Shaping a nanobody against a Halobacillus dabanensis post-transcriptional regulator

Our target is a post-transcriptional regulator from Halobacillus dabanensis, or possibly one domain of it: MDRNTLAYYLEDLWSKGFKLSDEDVQFIYFGKNSTNATEWKTIIALRMTLKIQKSFDPSFFISVLEYVSSPHIKQKRQAYEAIESRLSIAETTNH

We start from this nanobody, 122 residues long: QVQLVESGGGLVQPGGSLRLSCAASGFILSRADVGWYRQAPGKQRELVARFYVSIMATYADSVKGRFTISGDNAKNTVYLQMNSLKPEDTAVYYCNAKISSFFTNTRREDYWGQGTQVTVSS

Modelled complex:
Amino acid sequence: MDRNTLAYYLEDLWSKGFKLSDEDVQFIYFGKNSTNATEWKTIIALRMTLKIQKSFDPSFFISVLEYVSSPHIKQKRQAYEAIESRLSIAETTNH
Amino acid sequence: QVQLVESGGGLVQPGGSLRLSCAASGFILSRADVGWYRQAPGKQRELVARFYVSIMATYADSVKGRFTISGDNAKNTVYLQMNSLKPEDTAVYYCNAKISSFFTNTRREDYWGQGTQVTVSS
């Protein structure tokens, strides 16, 4: 079943009106491969990038992807918790 | 403090070559989304080449096969090698860097250089 694949997620975004350029999509796959990230970690990094930046930001996406690609993160809940915890710290020190 | 400093522009005959440089201080350029833009008189600024976090390069159709973007991380510099130059390439060329980091600063930062003139004429 493909509903947890990166391809399915990108198609879902497109159908909901959030249209990434061909170049953005190409970069997402290059970033996934360069970090050896799994499909689901790549989806989480992309989802969080779009939520926080309101657009696709390549440098932010890569930084999140590198963070969640840590081998100790084995579940989606762990990835979201790690991201949210780190963002809370960053907001405190940057404001 | 953040700066982008462009260099390498000049006057060149059609068919000639130039290499533009964009040197950064105050941040790591290889972690940025870097773009070369150009603006000719009476025209809108257009993206010429983009270097996605040093991982992937893309080019406008008008320059594919003639222009190459590359980086030198040790010098914190990105280059635009421009070959087979045409009069249509005459413009002010600008370096742009967009950077955001999950680790240090989630606020997106957008920096521009001052521009460098490229003139292609007989």

Nothing here has been made or tested in a laboratory, so every structure and binding effect is a prediction. Positions are numbered sequentially along each chain, without an antibody numbering scheme.

The nanobody sits on a mostly helical surface. Its CDR2 residues Y52, V53, I55 and M56 cover a hydrophobic patch around target F27, F30, P58 and I62. In CDR3, S100 hydrogen-bonds through its backbone to target S59 and F60, while F102 nestles among target F60, V64, Y67 and L87. Binder R31 and R108 form salt bridges with target E66 and D57, respectively. Each mutant is built from, and compared with, the best design so far, which we call the working design.

1. We begin with D to Y at position 33 and S to P at 101. In CDR1, D33 rests on target P58; in CDR3, S101 grazes target F60 and S63. The result is a large predicted loss, with no reliable pose. Tyrosine may be too bulky here, or proline may distort the loop.

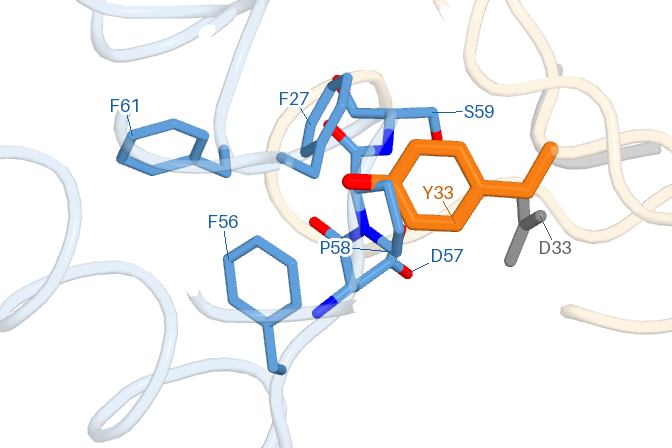
D to Y at 33 near target D57, P58 and S59, with the old side chain gray, the new one orange and target residues blue. Throughout, dashed lines are the polar contacts of just the one model drawn; the discussion ignores those that don't recur across predictions.

2. Next come D to F at position 33, again over target P58, and Y to W at 52, where tyrosine lies against target E23, F27 and P58. This mutant is far inferior by the score and cannot be placed with confidence. Both side chains grow beside the same proline, so crowding is plausible.

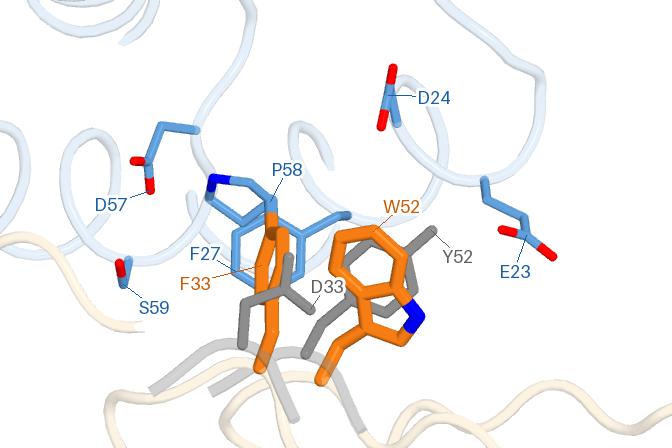
Y to W at 52 and D to F at 33, with target E23, F27 and P58.

3. Now we try R to L at position 31, the partner of target E66, and Y to V at 52, over target E23, F27 and P58. The pair is expected to reduce affinity. L31 merely brushes target S59, and V52 keeps F27 and P58 but leaves E23, which pairs with binder R50. The lost salt bridge or the smaller surface at 52 could be responsible.

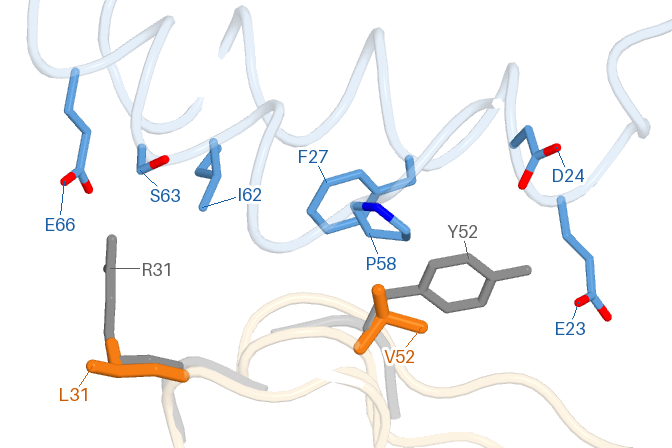
Y to V at 52 and R to L at 31, with target F27, P58 and E66.

4. Here we change V to P at position 53 and T to L at 104. V53 touches target F27, P58, S59 and I62, and the backbone of T104 bonds to target N94. We get a predicted loss. L104 keeps its bond, but P53 lets go of I62, and binder I55 and M56 lose target F27 and F30, respectively. Proline may bend CDR2 away from its best fit.

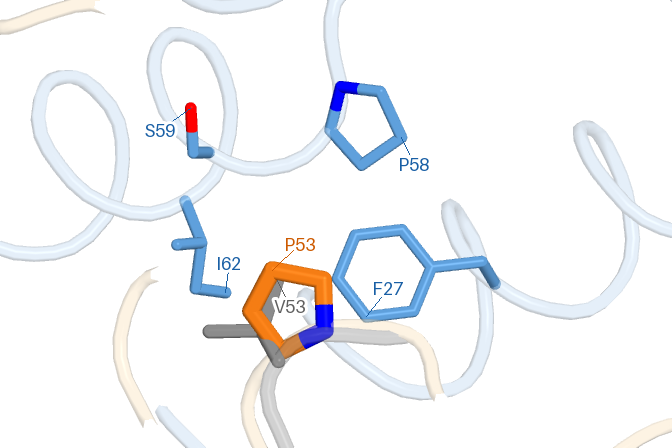
V to P at 53, with target F27, P58, S59 and I62.

5. Take R to P at position 31, which pairs with target E66, and R to K at 50, which skims target D24 and P58. Affinity is expected to fall sharply. P31 hardly reaches the target, K50 has no lasting contact, and binder D33 ends up near target D57. Trading a salt bridge for neighboring negative charges probably contributes.

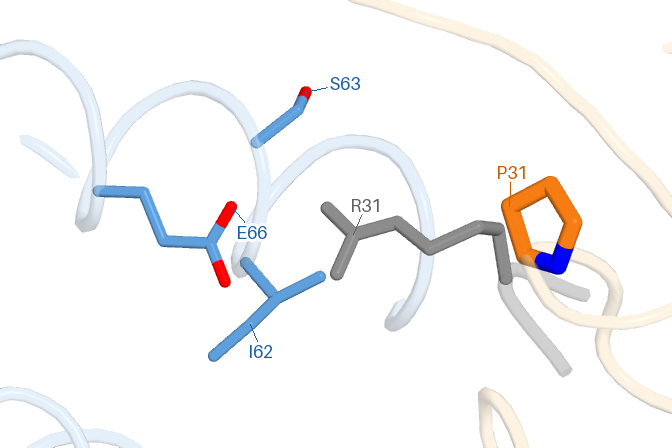
R to P at 31, with target I62, S63 and E66.

6. We combine D to F at position 33 with Y to I at 52, both of which contact target P58. The predicted loss is large, and no dependable pose emerges. Every mutant with a ring at 33 has now behaved this way, which casts suspicion on bulk there, although each carries another mutation.

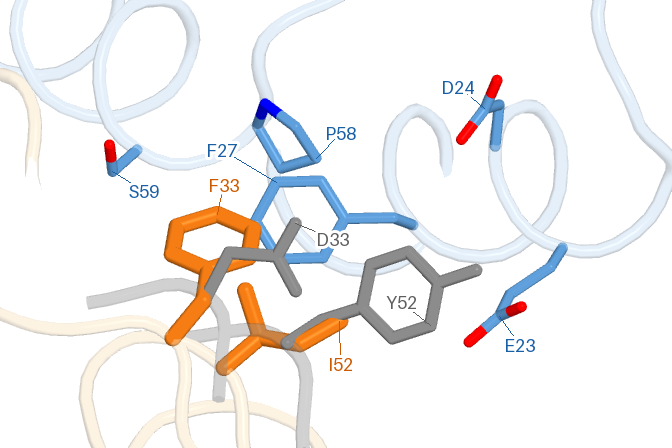
Y to I at 52 and D to F at 33, with target F27, P58 and S59.

7. This mutant has M to K at position 56 and S to K at 101. M56 lies along target Q26, F27 and F30, while S101 grazes target F60 and S63. By the score, it is inferior. K101 pairs with target D57, but the binder shifts, and its R31 leaves target E66 for the like-charged R86. K56 stays against F27 and F30, a greasy setting that probably suits methionine better.

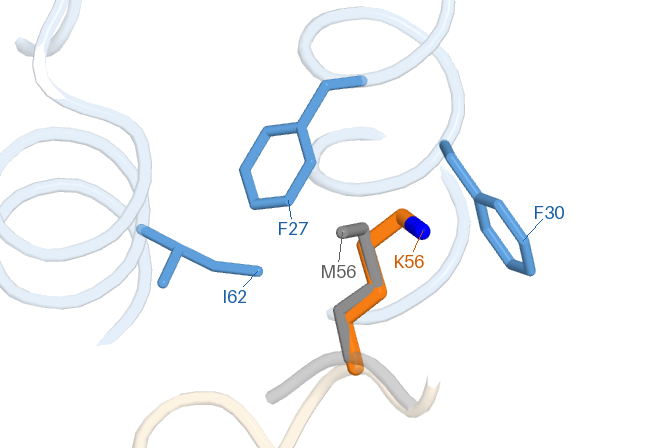
M to K at 56, with target F27, F30 and I62.

8. Within CDR3, we change I to M at position 99 and T to E at 106. I99 brushes target S59; T106 rests on target F60 and bonds through its backbone to target Q53. This is a predicted gain, and the mutant becomes the working design. Neither new residue holds a steady contact. The binder repositions, its D33 bonding to target S59, Y52 meeting S59 and I55 reaching E66, while the R31 salt bridge opens. Any benefit seems indirect, perhaps through loop shape.

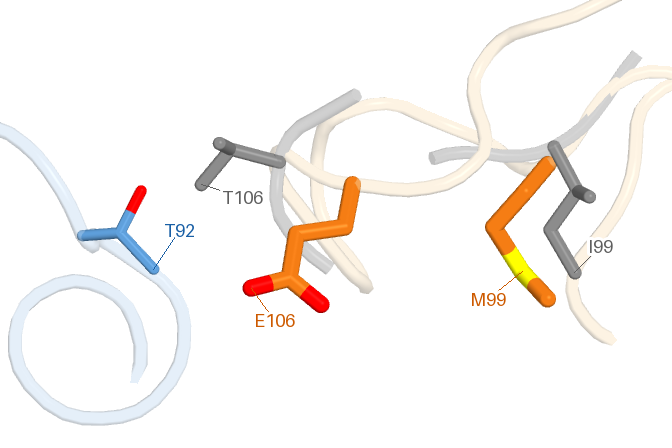
T to E at 106 and I to M at 99, with target T92.

9. We try S to N at position 100 and F to L at 102. S100 now bonds to target S63, and F102 sits among target F60, S63, V64, Y67, R86 and L87. The mutant proves far inferior by the score. N100 adds bonds to target S59, while L102 keeps the pocket apart from F60. Elsewhere, binder I55 loses target I62 and binder R31 nears target R86. The larger asparagine may be nudging the interface out of place.

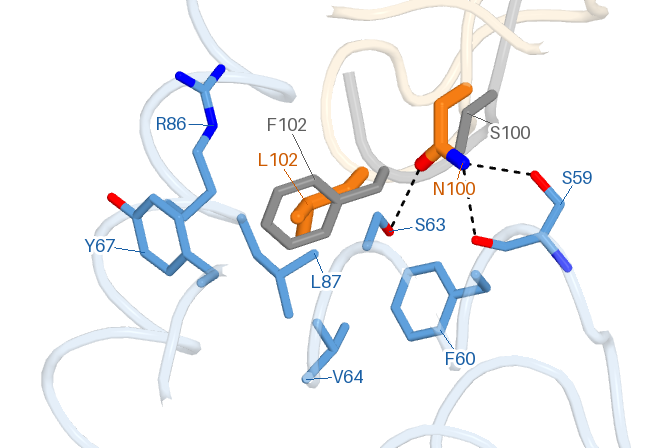
F to L at 102 and S to N at 100, with target S59, F60, Y67 and L87.

10. Consider A to S at position 32, which has no lasting target contact, and T to S at 58, which leans on target F27. Together they are expected to reduce affinity greatly. S32 stays clear, S58 only skims target E23, and the binder moves, dropping the contacts gained in mutant 8 while restoring the R31 salt bridge. Threonine's methyl group may matter, or serine at 32 may unsettle CDR1.

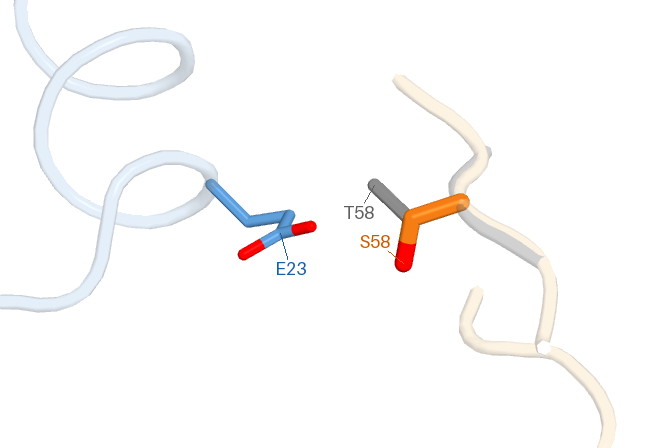
T to S at 58, with target E23.

11. Next are F to A at position 103, lightly touching target S63, R86 and A90, and E to L at 106, which has no steady partner. The outcome is a predicted loss. Yet the backbone of A103 bonds to target R86, and L106 settles on target F60 and A90. These contacts do not explain the decline.

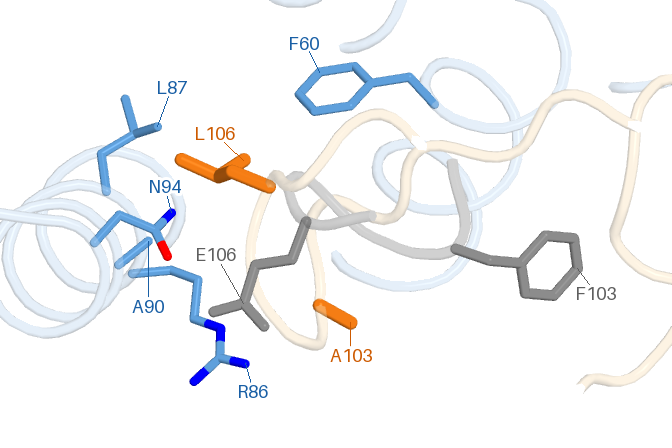
E to L at 106 and F to A at 103, with target F60, R86 and A90.

12. We turn to S to M at position 100, bonded to target S63, and F to L at 103, grazing target S63, R86 and A90. A large predicted loss follows. M100 presses on target D57 and F60, and L103 on Y67, but the pose moves, taking binder D33 from target S59 toward the like-charged D57. Again, position 100 may have little room to spare.

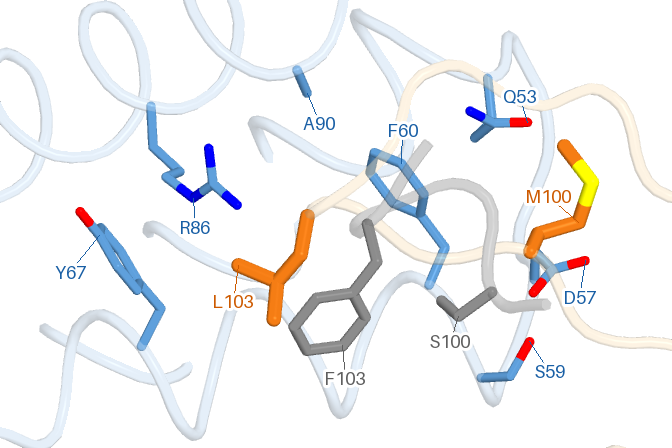
S to M at 100 and F to L at 103, with target D57, F60, Y67 and R86.

13. Now come V to A at position 53, in light contact with target I62 and S63, and N to D at 105, just reaching target A90 and E91. Expected affinity drops steeply, and the pose is uncertain. Aspartate beside binder E106 could repel target E91, while alanine takes hydrophobic surface from CDR2.

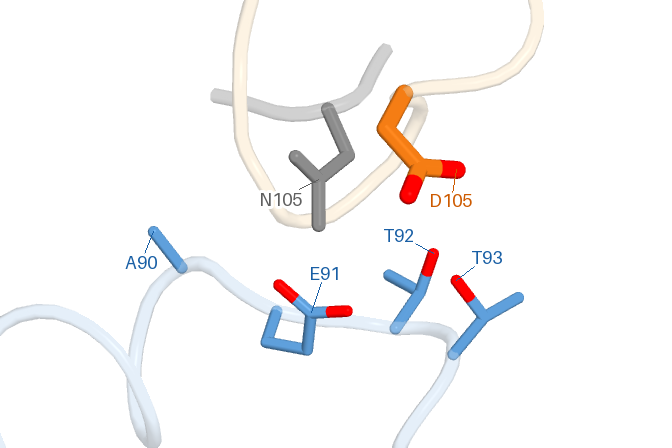
N to D at 105, with target A90, E91 and T92.

14. We pair S to D at position 100, the partner of target S63, with F to I at 102, in the pocket around target V64 and Y67. By the score this is far inferior, and there is no trustworthy pose. Aspartate may be too large or too close to target D57, and isoleucine's early branch may fit poorly.

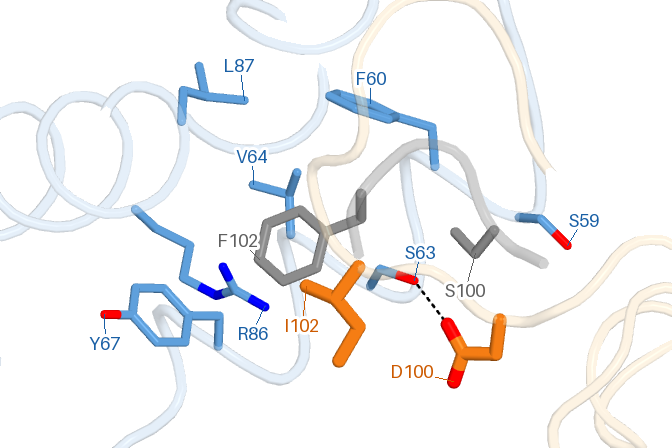
F to I at 102 and S to D at 100, with target F60, S63, V64 and Y67.

15. The mutations here are Y to F at position 52, now over target F27, P58 and S59, and E to K at 106, which lacks a steady contact. They are expected to reduce affinity. F52 loses P58, binder T58 loses target F27, and K106 finds no partner. The smaller side chain may cover less of the patch, though the charge reversal could also matter.

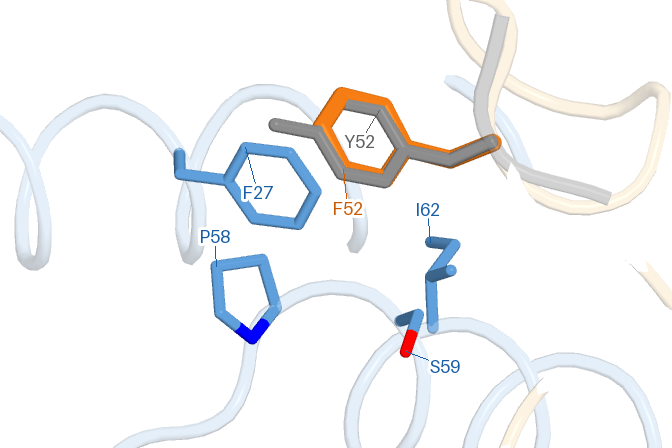
Y to F at 52, with target F27, P58 and S59.

16. We test Y to R at position 52, on that same patch, with F to Y at 103, skimming target S63, R86 and A90. The predicted loss is large. R52 forms salt bridges with target E23 and D24, and Y103 rests on target S63 and Y67, but the binder shifts and its M56 loses target I62. Perhaps the new salt bridges cannot repay the cost of shielding a charge from water.

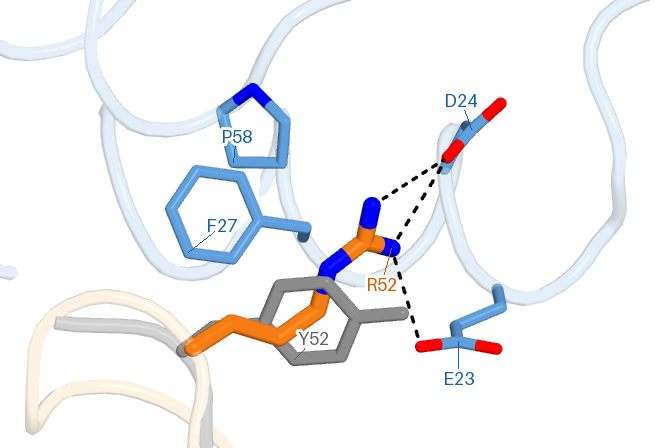
Y to R at 52, with target E23, D24, F27 and P58.

17. Then we have D to S at position 33, bonded to target S59, and I to R at 55, against target I62 and E66. This mutant comes out inferior by the score. S33 loses the bond, and R55 pairs with E66 but abandons I62, as does binder M56. The salt bridge apparently does not make up for the lost packing and hydrogen bond.

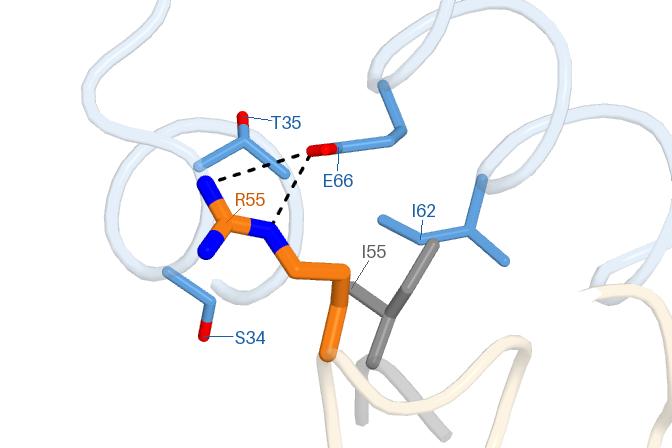
I to R at 55, with target T35, I62 and E66.

18. We make Y to W at position 52, over target F27, P58 and S59, and N to G at 105, brushing target A90 and E91. The pair is expected to enhance affinity and becomes the working design. W52 spans target E23, D24, F27 and P58, and G105 grazes F60. As the pose adjusts, binder V53 regains target F27 and P58, and binder R31 rejoins target E66. The broad ring may cover the patch better, and glycine may relax CDR3. In mutant 2, tryptophan's companion F33 was perhaps the obstacle.

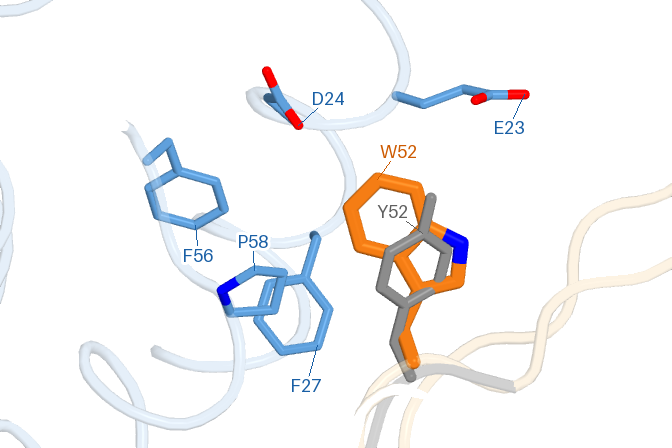
Y to W at 52, with target E23, D24, F27 and P58.

19. We change F to L at position 102, in the pocket formed by target F60, S63, V64, Y67, R86 and L87, and E to Y at 109, which has no lasting contact. The result is a predicted gain, and we keep both. L102 retains V64, Y67, R86, L87 and a backbone bond to S63, while Y109 stays off the target. The contacts offer no clear reason for the gain. Still, leucine seems acceptable, which points toward N100 or the different background in mutant 9.

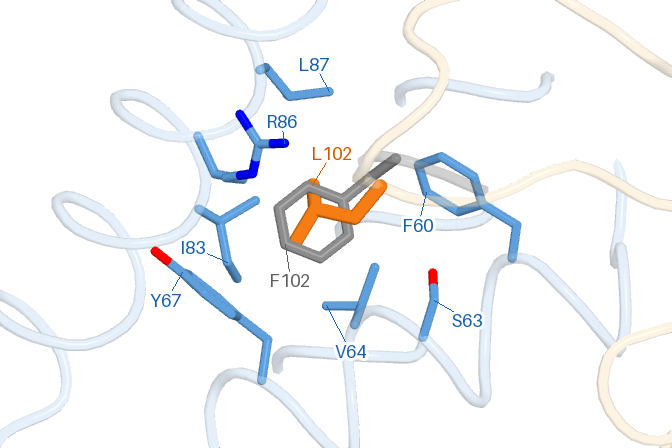
F to L at 102, with target V64, Y67, R86 and L87.

That working design is the best overall, and far superior to the start by the score: QVQLVESGGGLVQPGGSLRLSCAASGFILSRADVGWYRQAPGKQRELVARFWVSIMATYADSVKGRFTISGDNAKNTVYLQMNSLKPEDTAVYYCNAKMSSLFTGERRYDYWGQGTQVTVSS

It carries W52, M99, L102, G105, E106 and Y109, and its interface is predicted with confidence. These mutations arrived in pairs, so none can claim individual credit.

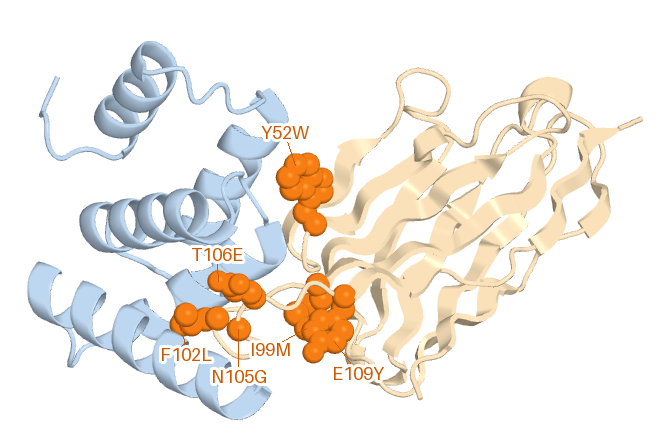
The final complex, with the target pale blue, the binder pale orange and the changed side chains as orange spheres.

So what does this target want? The predictions favor hydrophobic coverage of target F27, F30, P58 and I62, supplied by a large aromatic at binder position 52 and by V53, I55 and M56, with T58 at the edge. In CDR3, they favor a small serine at 100, whose backbone bonds to target S59 and F60. They also favor leucine or phenylalanine at 102, in the pocket of target V64, Y67, R86 and L87, with F103 alongside. At the rim, binder R31 pairs with target E66, and binder R108 bonds to target Q53.

With the caveat that every mutation had a companion, the predictions argue against rings at binder position 33, larger residues at 100, prolines at 31, 53 or 101, and positive charges at 52, 55 or 56. Several mutants add salt bridges and still suffer a predicted loss, so a new charge pair appears to be a poor reason to disturb the hydrophobic center.